Side-chain edits in a minibinder against a Eubacterium cellulosolvens sortase-like acyltransferase

The binder covered a mostly helical surface of the sortase-like acyltransferase from Eubacterium cellulosolvens, where hydrophobic side chains lay between adjoining strands and a basic patch. The starting design, 63 residues in three helices, made most of its contacts through helix 2. All structures and outcomes below were computed rather than measured.

Target sequence (possibly a single domain): MIRSAATSDALRLNKILLLSEKAASGACLKDLYRRQRNELTTFLRTDHASRTFIYVCEDEGIVKGMVAWTTFSATCKHSLTDQNCWLNNSLTECVEIRGLYVDPEWRCQGIGRRMITSFLRNMEHQNISTACIWILADDVATARFCEEFDFVKTASSRISANGNRVVRWTHSFF

Starting binder: MTKKEELKEMIKEEKKKGEKLIEKYKDDKLLVESIRNFIVLGEGILSVVDNFTDEEVIELLYD

This is the structural model for those sequences.
């Protein structure tokens, strides 16, 4: 089951993020905290901001994974700071997957597939037109995973805050 | 008061402010959810802040 994170999940989220070997393709706890603080501050000042959320995958009463994601409103100019969003902007009920992590103790049980399947269905139900993710340019395993869910590699790339080259992949719901 | 203690107090104050904002904006479900996630992340930081380097603490204190 995919659901919004609750305060009771804090220790599990921290464990999952600390155990992640793919932190460069996602967000760490500090980065998510700073982002949400900045988004809230900007919203209170201007009534406009992107919003970042954390969903958890709870299976058999255990939080086994998480997905962090950002929504961009049609009026929110913060999507421009991802450098090239306007170049691809079709009007954009676009969301960005910021990180998708499975606790290593529960890997190879289809949890990642269930999380992305449930996430994409949820976005489609909300009439989102595009989901995107930035993955490491040389991460073949994550690229294969994205291809299985009909993400398409784009020409957009950038250097992440960690100095790694990342490439934008998109999933169109039309 | 150490920088870590300052950060802990800042996060606790932000949680209190967030709880007030959730009540103030209770009809905006998307905003309420984002503030709840922010509070969750603050609790996560509190659970591990003793292991942070001085640079990590300063980064969070001075945005």
């Amino acid at each position: 089951m995919i659901r919004s994170a609750a305060t009771s999940d804090a220790l599990r989220l921290n464990k999952i993020l600390l155990l992640s070997e793919k932190a460069a393709s996602g967000a760490c706890l500090k980065d998510l905290y700073r982002r949400q603080r900045n988004e809230l501050t900007t919203f209170l000042r201007t009534d406009h901001a992107s919003r970042t959320f954390i969903y958890v995958c709870e299976d058999e009463g255990i939080v086994k994974g998480m997905v962090a994601w950002t929504t961009f409103s049609a009026t929110c100019k913060h999507s421009l700071t991802d450098q090239n969003c306007w170049l691809n902007n079709s009007l954009t009920e676009c969301v960005e997957i910021r990180g998708l992590y499975v606790d290593p103790e529960w890997r190879c049980q289809g949890i990642g597939r269930r999380m992305i399947t449930s996430f994409l269905r949820n976005m489609e139900h909300q009439n989102i037109s595009t989901a995107c993710i930035w993955i490491l340019a040389d991460d073949v395993a994550t690229a294969r995973f994205c291809e299985e869910f009909d993400f398409v590699k784009t020409a957009s790339s950038r250097i992440s805050a960690n100095g790694n080259r990342v490439v934008r992949w998109t999933h169109s719901f039309f | 008061m150490t920088k870590k203690e300052e950060l802990k107090e800042m996060i606790k104050e932000e949680k209190k402010k967030g709880e007030k904002l959730i009540e103030k904006y209770k009809d905006d479900k998307l905003l309420v959810e984002s503030i709840r996630n922010f509070i969750v992340l603050g609790e996560g930081i509190l659970s591990v802040v003793d292991n942070f380097t001085d640079e990590e603490v300063i980064e969070l204190l001075y945005d």

Each variant was made from the current lead, initially the starting design, and compared with it.

Variant 1. N37W replaced a helix 2 asparagine that packed against target Phe53 and Ile54 and hydrogen-bonded to the Ile54 backbone. Next to the current lead, the variant was predicted to bind far worse. Trp37 touched target Ala5, Leu13 and Ile54 but lost the hydrogen bond, and binder Glu33 lost its bond to target Ser4. The bulky indole probably could not reproduce the amide's fit against the strand.

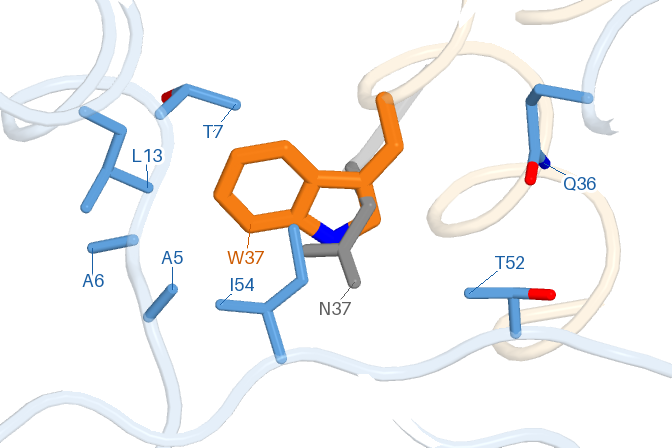
N37W near target Ala5, Leu13 and Ile54, with the old side chain gray, the new one orange and target residues blue. Throughout, dashed lines are the polar contacts of just the one model drawn; the text follows the consensus of the predictions, so the two can differ.

Variant 2. D28P and L41I were made together. Loop residue Asp28 grazed target Phe43, while Leu41, in helix 2, nestled among target Leu29, Leu32, Tyr33 and Ile54. The binder bearing both edits was expected to stick far less well than the current lead. No reliable complex emerged. Proline may have strained the loop, or β-branching spoiled the fit at position 41; the effects could not be separated.

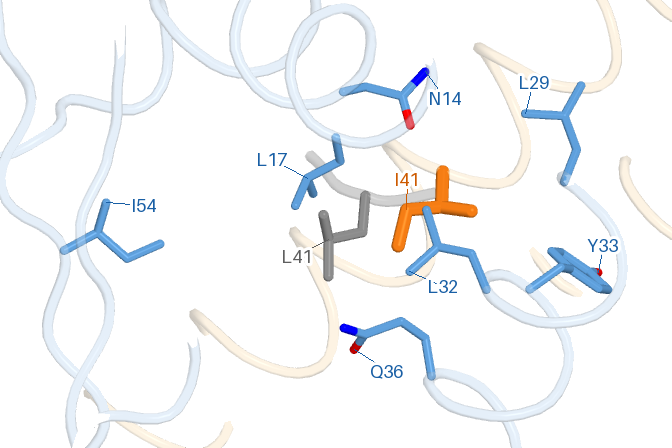
L41I among target Leu29, Leu32, Tyr33 and Ile54.

Variant 3. S34V altered a helix 2 serine resting against target Phe53. Under this edit, predicted affinity fell steeply. The binder could not be placed with confidence, so the cause was uncertain, but a branched side chain may have crowded a close approach to the target.

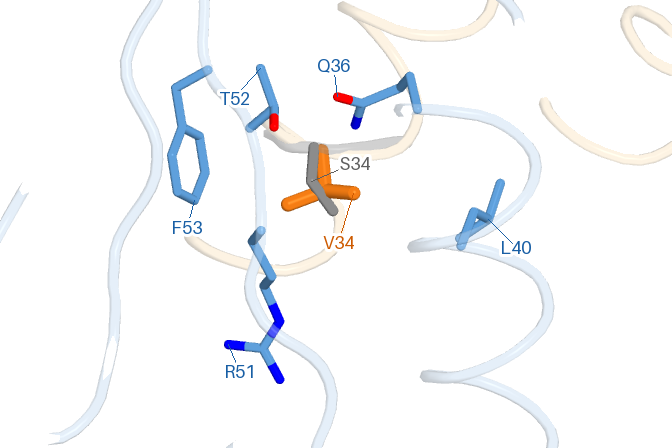
S34V near target Gln36, Leu40 and Phe53.

Variant 4. L41F changed only the leucine held by target Leu29, Leu32, Tyr33 and Ile54. With this edit, the binder was modelled to bind much less avidly. No dependable binding mode was found. Both side chains are hydrophobic, suggesting that the pocket selected for leucine's size and shape.

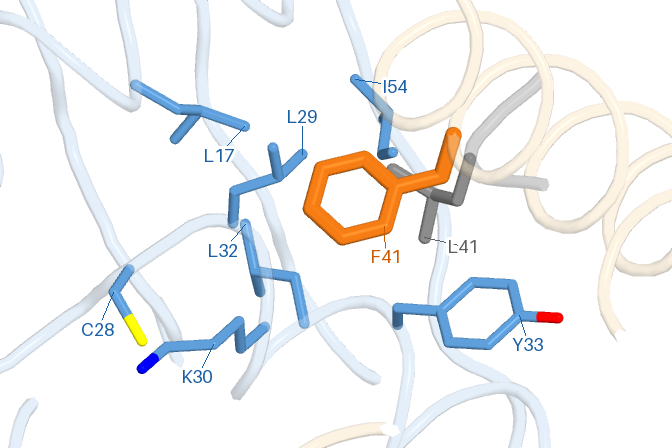
L41F among target Leu29, Leu32, Tyr33 and Ile54.

Variant 5. E14A was paired with L60Q. Glu14, in helix 1, hydrogen-bonded to target Tyr33 and formed a salt bridge with Arg37; Leu60, in helix 3, lay against target Lys30 and Arg34 and made a backbone hydrogen bond to Arg37. Per the model, binding moved sharply downward. The complex was poorly defined. Losing either the acid or leucine's packing on the basic side chains could have been responsible.

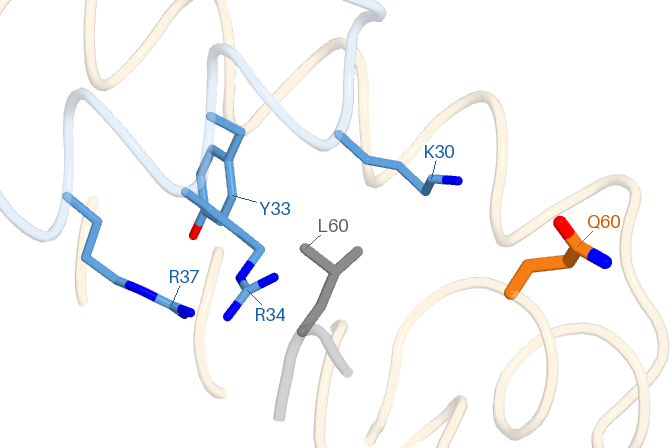
L60Q, superimposed on the earlier design's pose, near target Lys30, Arg34 and Arg37.

Variant 6. F52V replaced a loop phenylalanine that leaned on target Lys30. Next to the current lead, predicted binding was far weaker. No convincing placement was obtained. Valine was plausibly too small to cover the lysine's hydrocarbon stem or support the loop.

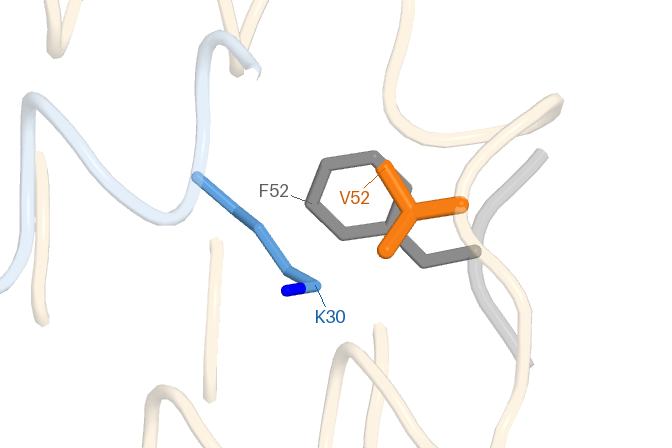
F52V beside target Lys30.

Variant 7. V40Q changed a helix 2 valine that contacted target Ala5, Ala6 and Thr7. The binder bearing it was predicted to stick far more weakly than the current lead. Its position on the target was unresolved. A polar amide probably suited this methyl-rich patch poorly.

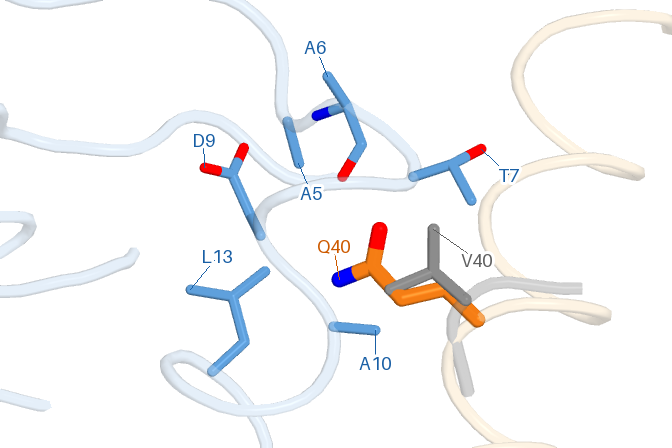
V40Q near target Ala5, Ala6, Thr7 and Ala10.

Variant 8. F38Y and V40I were combined in helix 2. Phe38 packed against target Tyr33, Gln36 and Arg37, and Val40 against Ala5, Ala6 and Thr7. Under these edits, computed affinity rose, and the variant became the current lead. Tyr38 kept the ring's contacts, reached target Leu40 and hydrogen-bonded to Tyr33. Ile40 lay against target Thr7, Ala10 and Leu13, with a backbone hydrogen bond to Asn14. Binder Glu14 meanwhile lost its bonds to target Tyr33 and Arg37. The added hydroxyl, the larger aliphatic side chain or both may have helped.

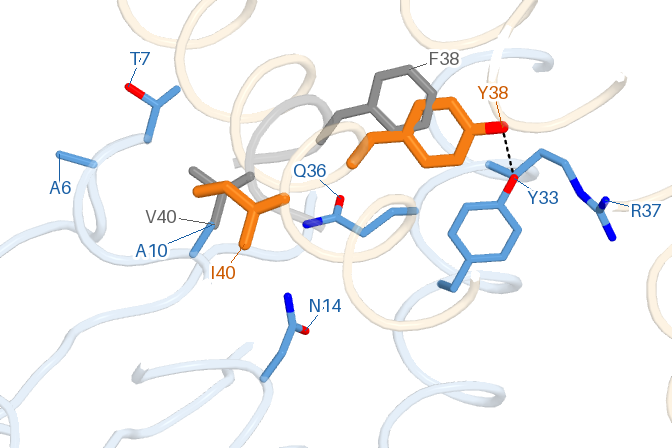
F38Y and V40I with target Thr7, Ala10, Asn14, Tyr33, Gln36 and Arg37.

Variant 9. F52M returned to the loop phenylalanine on target Lys30. With this edit, the binder was expected to bind less avidly. Met52 still touched Lys30, so the contacts alone did not explain the decline. Taken with F52V, it suggested that a broad, rigid ring served better than a flexible or short side chain.

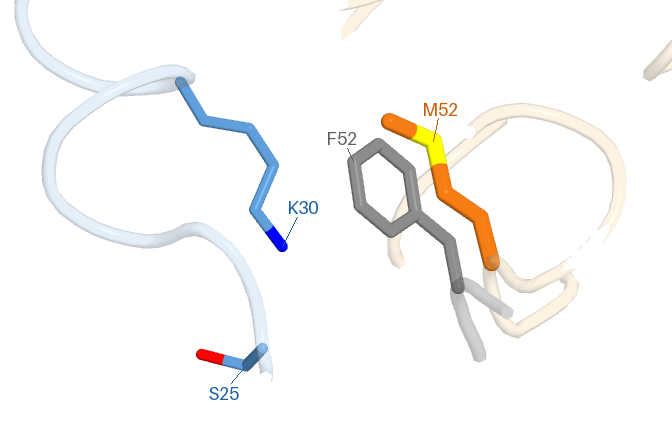
F52M near target Ser25 and Lys30.

Variant 10. N37R replaced the helix 2 asparagine, which in the current lead packed only against target Ile54. Per the model, binding dropped a long way. No trustworthy complex formed. Arginine may have been too long for the site, or its charge too costly to bury.

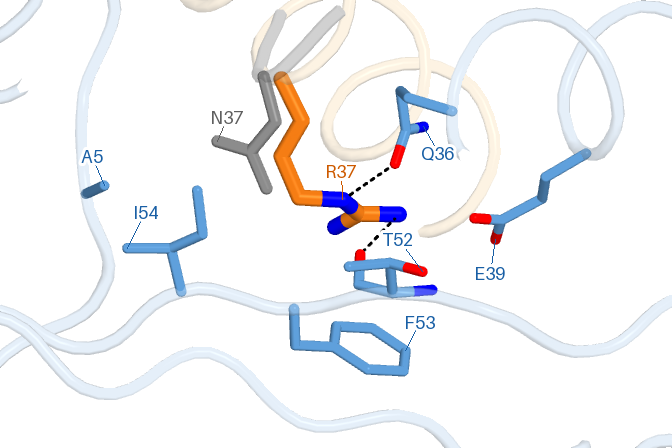
N37R near target Gln36, Phe53 and Ile54.

Variant 11. N37Q lengthened the same asparagine, still lying against target Ile54, by one methylene. Next to the current lead, the variant was predicted to bind better, and it became the new lead. Gln37 hydrogen-bonded to target Ser4 and the backbones of Ala5 and Ile54, and packed against Ala5, Phe53 and Ile54. Binder Asp28 also gained a salt bridge with target Arg51. The extra reach apparently let a neutral amide bridge separate target segments without the bulk of tryptophan or the charge of arginine.

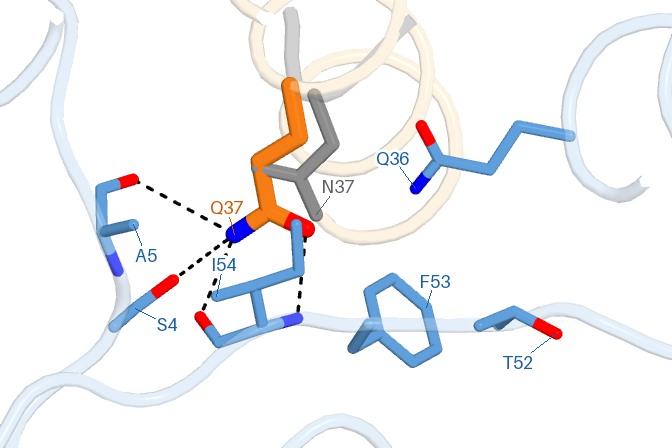
N37Q among target Ser4, Ala5, Phe53 and Ile54.

Variant 12. I45P replaced a helix 2 isoleucine that contacted target Leu29 and Tyr33. The binder bearing it was modelled to stick far worse than the current lead. Pro45 touched target Tyr33 and Gln36 but not Leu29, and the hydrogen bonds from binder Gln37 to target Ser4 and binder Tyr38 to target Tyr33 disappeared. Lacking a backbone NH, proline probably distorted the main binding helix.

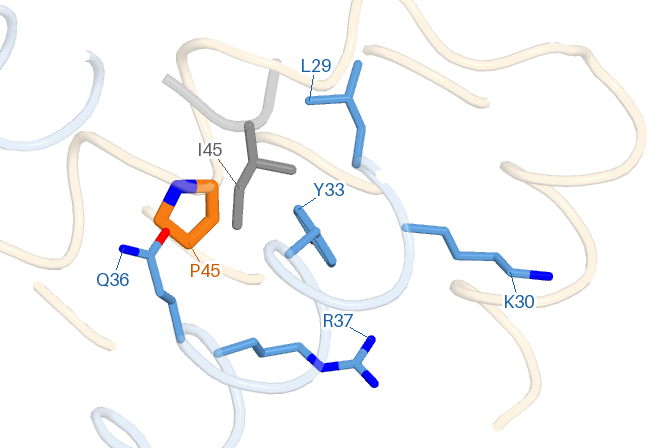
I45P near target Leu29, Tyr33 and Gln36.

Variant 13. L30F changed a helix 2 leucine packed against target Phe53. Under this edit, predicted affinity moved far downward. Phe30 only brushed Phe53, while binder Leu21 left target Leu40 and binder Gln37 lost its bond to target Ser4. The ring seemingly could not settle where leucine had, shifting the binder.

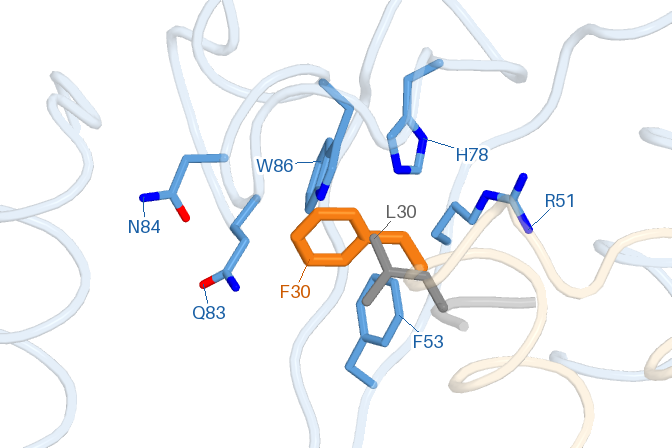
L30F near target Arg51, Phe53 and Trp86.

Variant 14. E14R was combined with I40F. Glu14 now made only marginal contact with target Tyr33; Ile40 packed against target Thr7 and Ala10 and made a backbone hydrogen bond to Asn14. With these edits, the binder was predicted to bind much less avidly. Arg14 hydrogen-bonded to target Tyr33 but sat close to the like-charged Arg37, and binder Tyr38 lost its bond to Tyr33. Phe40 spread onto target Ala5, Ala6 and Leu13. Repulsion, excess bulk or both may have outweighed the added contacts.

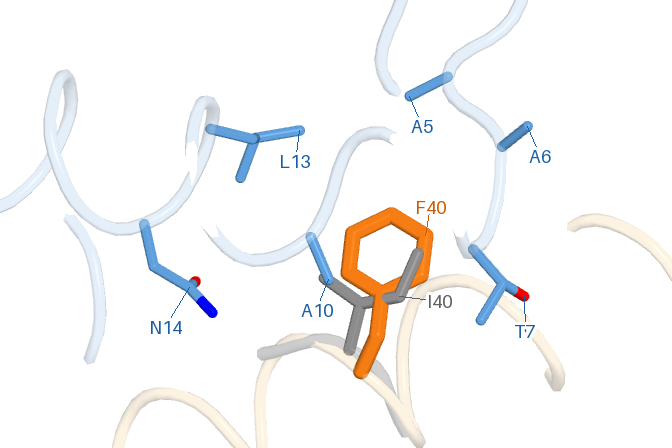
I40F near target Ala5, Ala6, Thr7, Ala10, Leu13 and Asn14.

Variant 15. L30I exchanged the leucine on target Phe53 for its isomer. Per the model, binding moved steeply downward. Ile30 still met Phe53, but the salt bridge from binder Asp28 to target Arg51 was lost, as was the backbone bond from binder Ile40 to target Asn14. As with L30F, the altered shape may have changed how the helix sat.

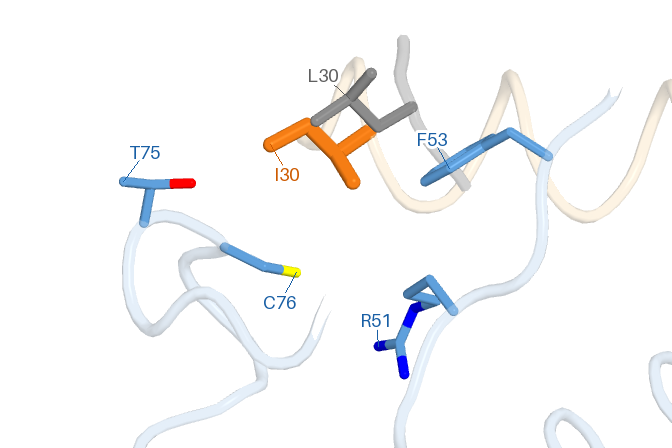
L30I near target Arg51 and Phe53.

Variant 16. E14Q neutralized the helix 1 glutamate at the fringe of target Tyr33. Next to the current lead, the variant was expected to bind worse. Gln14 was equally peripheral, so direct contacts offered no explanation. Longer-range attraction to the basic patch may have been lost, consistent with the paired variants containing E14A and E14R.

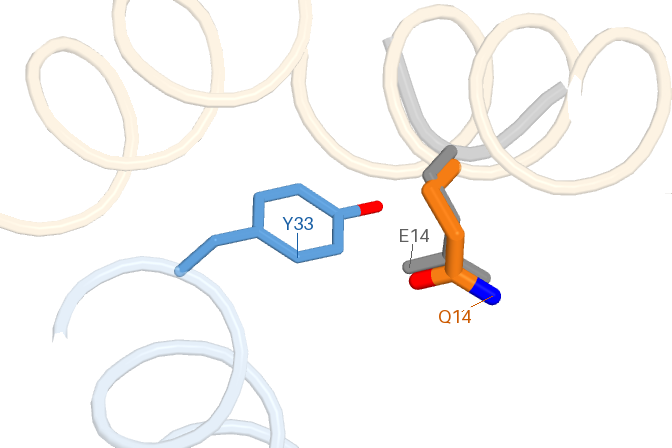
E14Q beside target Tyr33.

Variant 17. L21E was paired with Y38L. Leu21, in helix 1, packed against target Leu40 and Leu44; Tyr38 lay against target Tyr33, Gln36, Arg37 and Leu40 and hydrogen-bonded to Tyr33. The binder bearing both was predicted to stick far less well than the current lead. No credible complex was obtained. A charge among leucines, or removal of the ring and hydroxyl, could each have accounted for this.

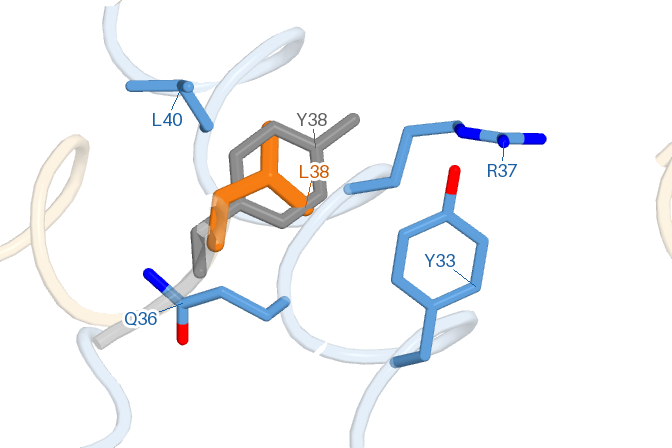
Y38L near target Tyr33, Gln36, Arg37 and Leu40.

The best design overall was variant 11, carrying N37Q, F38Y and V40I. It was predicted to bind far better than the starting design, with a confidently modelled interface.

Final binder: MTKKEELKEMIKEEKKKGEKLIEKYKDDKLLVESIRQYIILGEGILSVVDNFTDEEVIELLYD

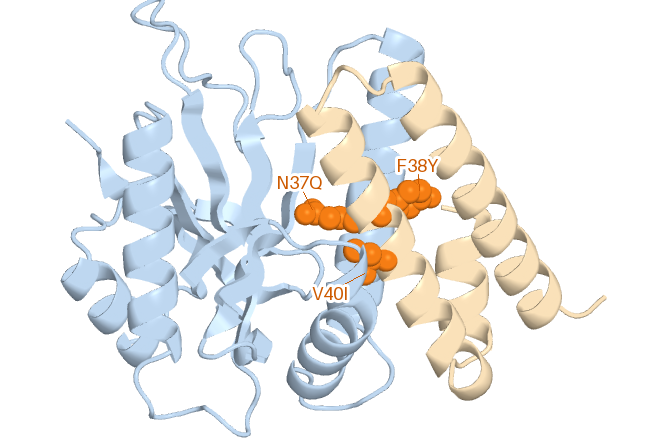
The final complex, with the target pale blue, the binder pale orange and side chains differing from the start as orange spheres.

The predictions favored an intact helix 2 with closely fitted side chains: leucine at binder position 30 and a small serine at 34 against target Phe53, glutamine at 37 linking target Ser4, Ala5 and Ile54, leucine at 41 in the hydrophobic pocket, and isoleucine at 45 on target Leu29 and Tyr33. Tyrosine at 38, bonded to target Tyr33, and isoleucine at 40, on target Thr7 and Ala10, were favored as a pair. Outside that helix, the predictions preferred phenylalanine at 52 over target Lys30 and glutamate at 14. The final model also retained binder Leu21 and Leu60, and helix 3 acids facing target Lys30 and Arg34, although none was tested alone.

The predictions disfavored proline within helix 2, aromatic rings at 30, 37 or 41, β-branching at 30 or 34, arginine at 37, a polar amide at 40, and smaller or more flexible side chains at 52. Positive charge near target Arg37 was also suspect, though tested only alongside another edit.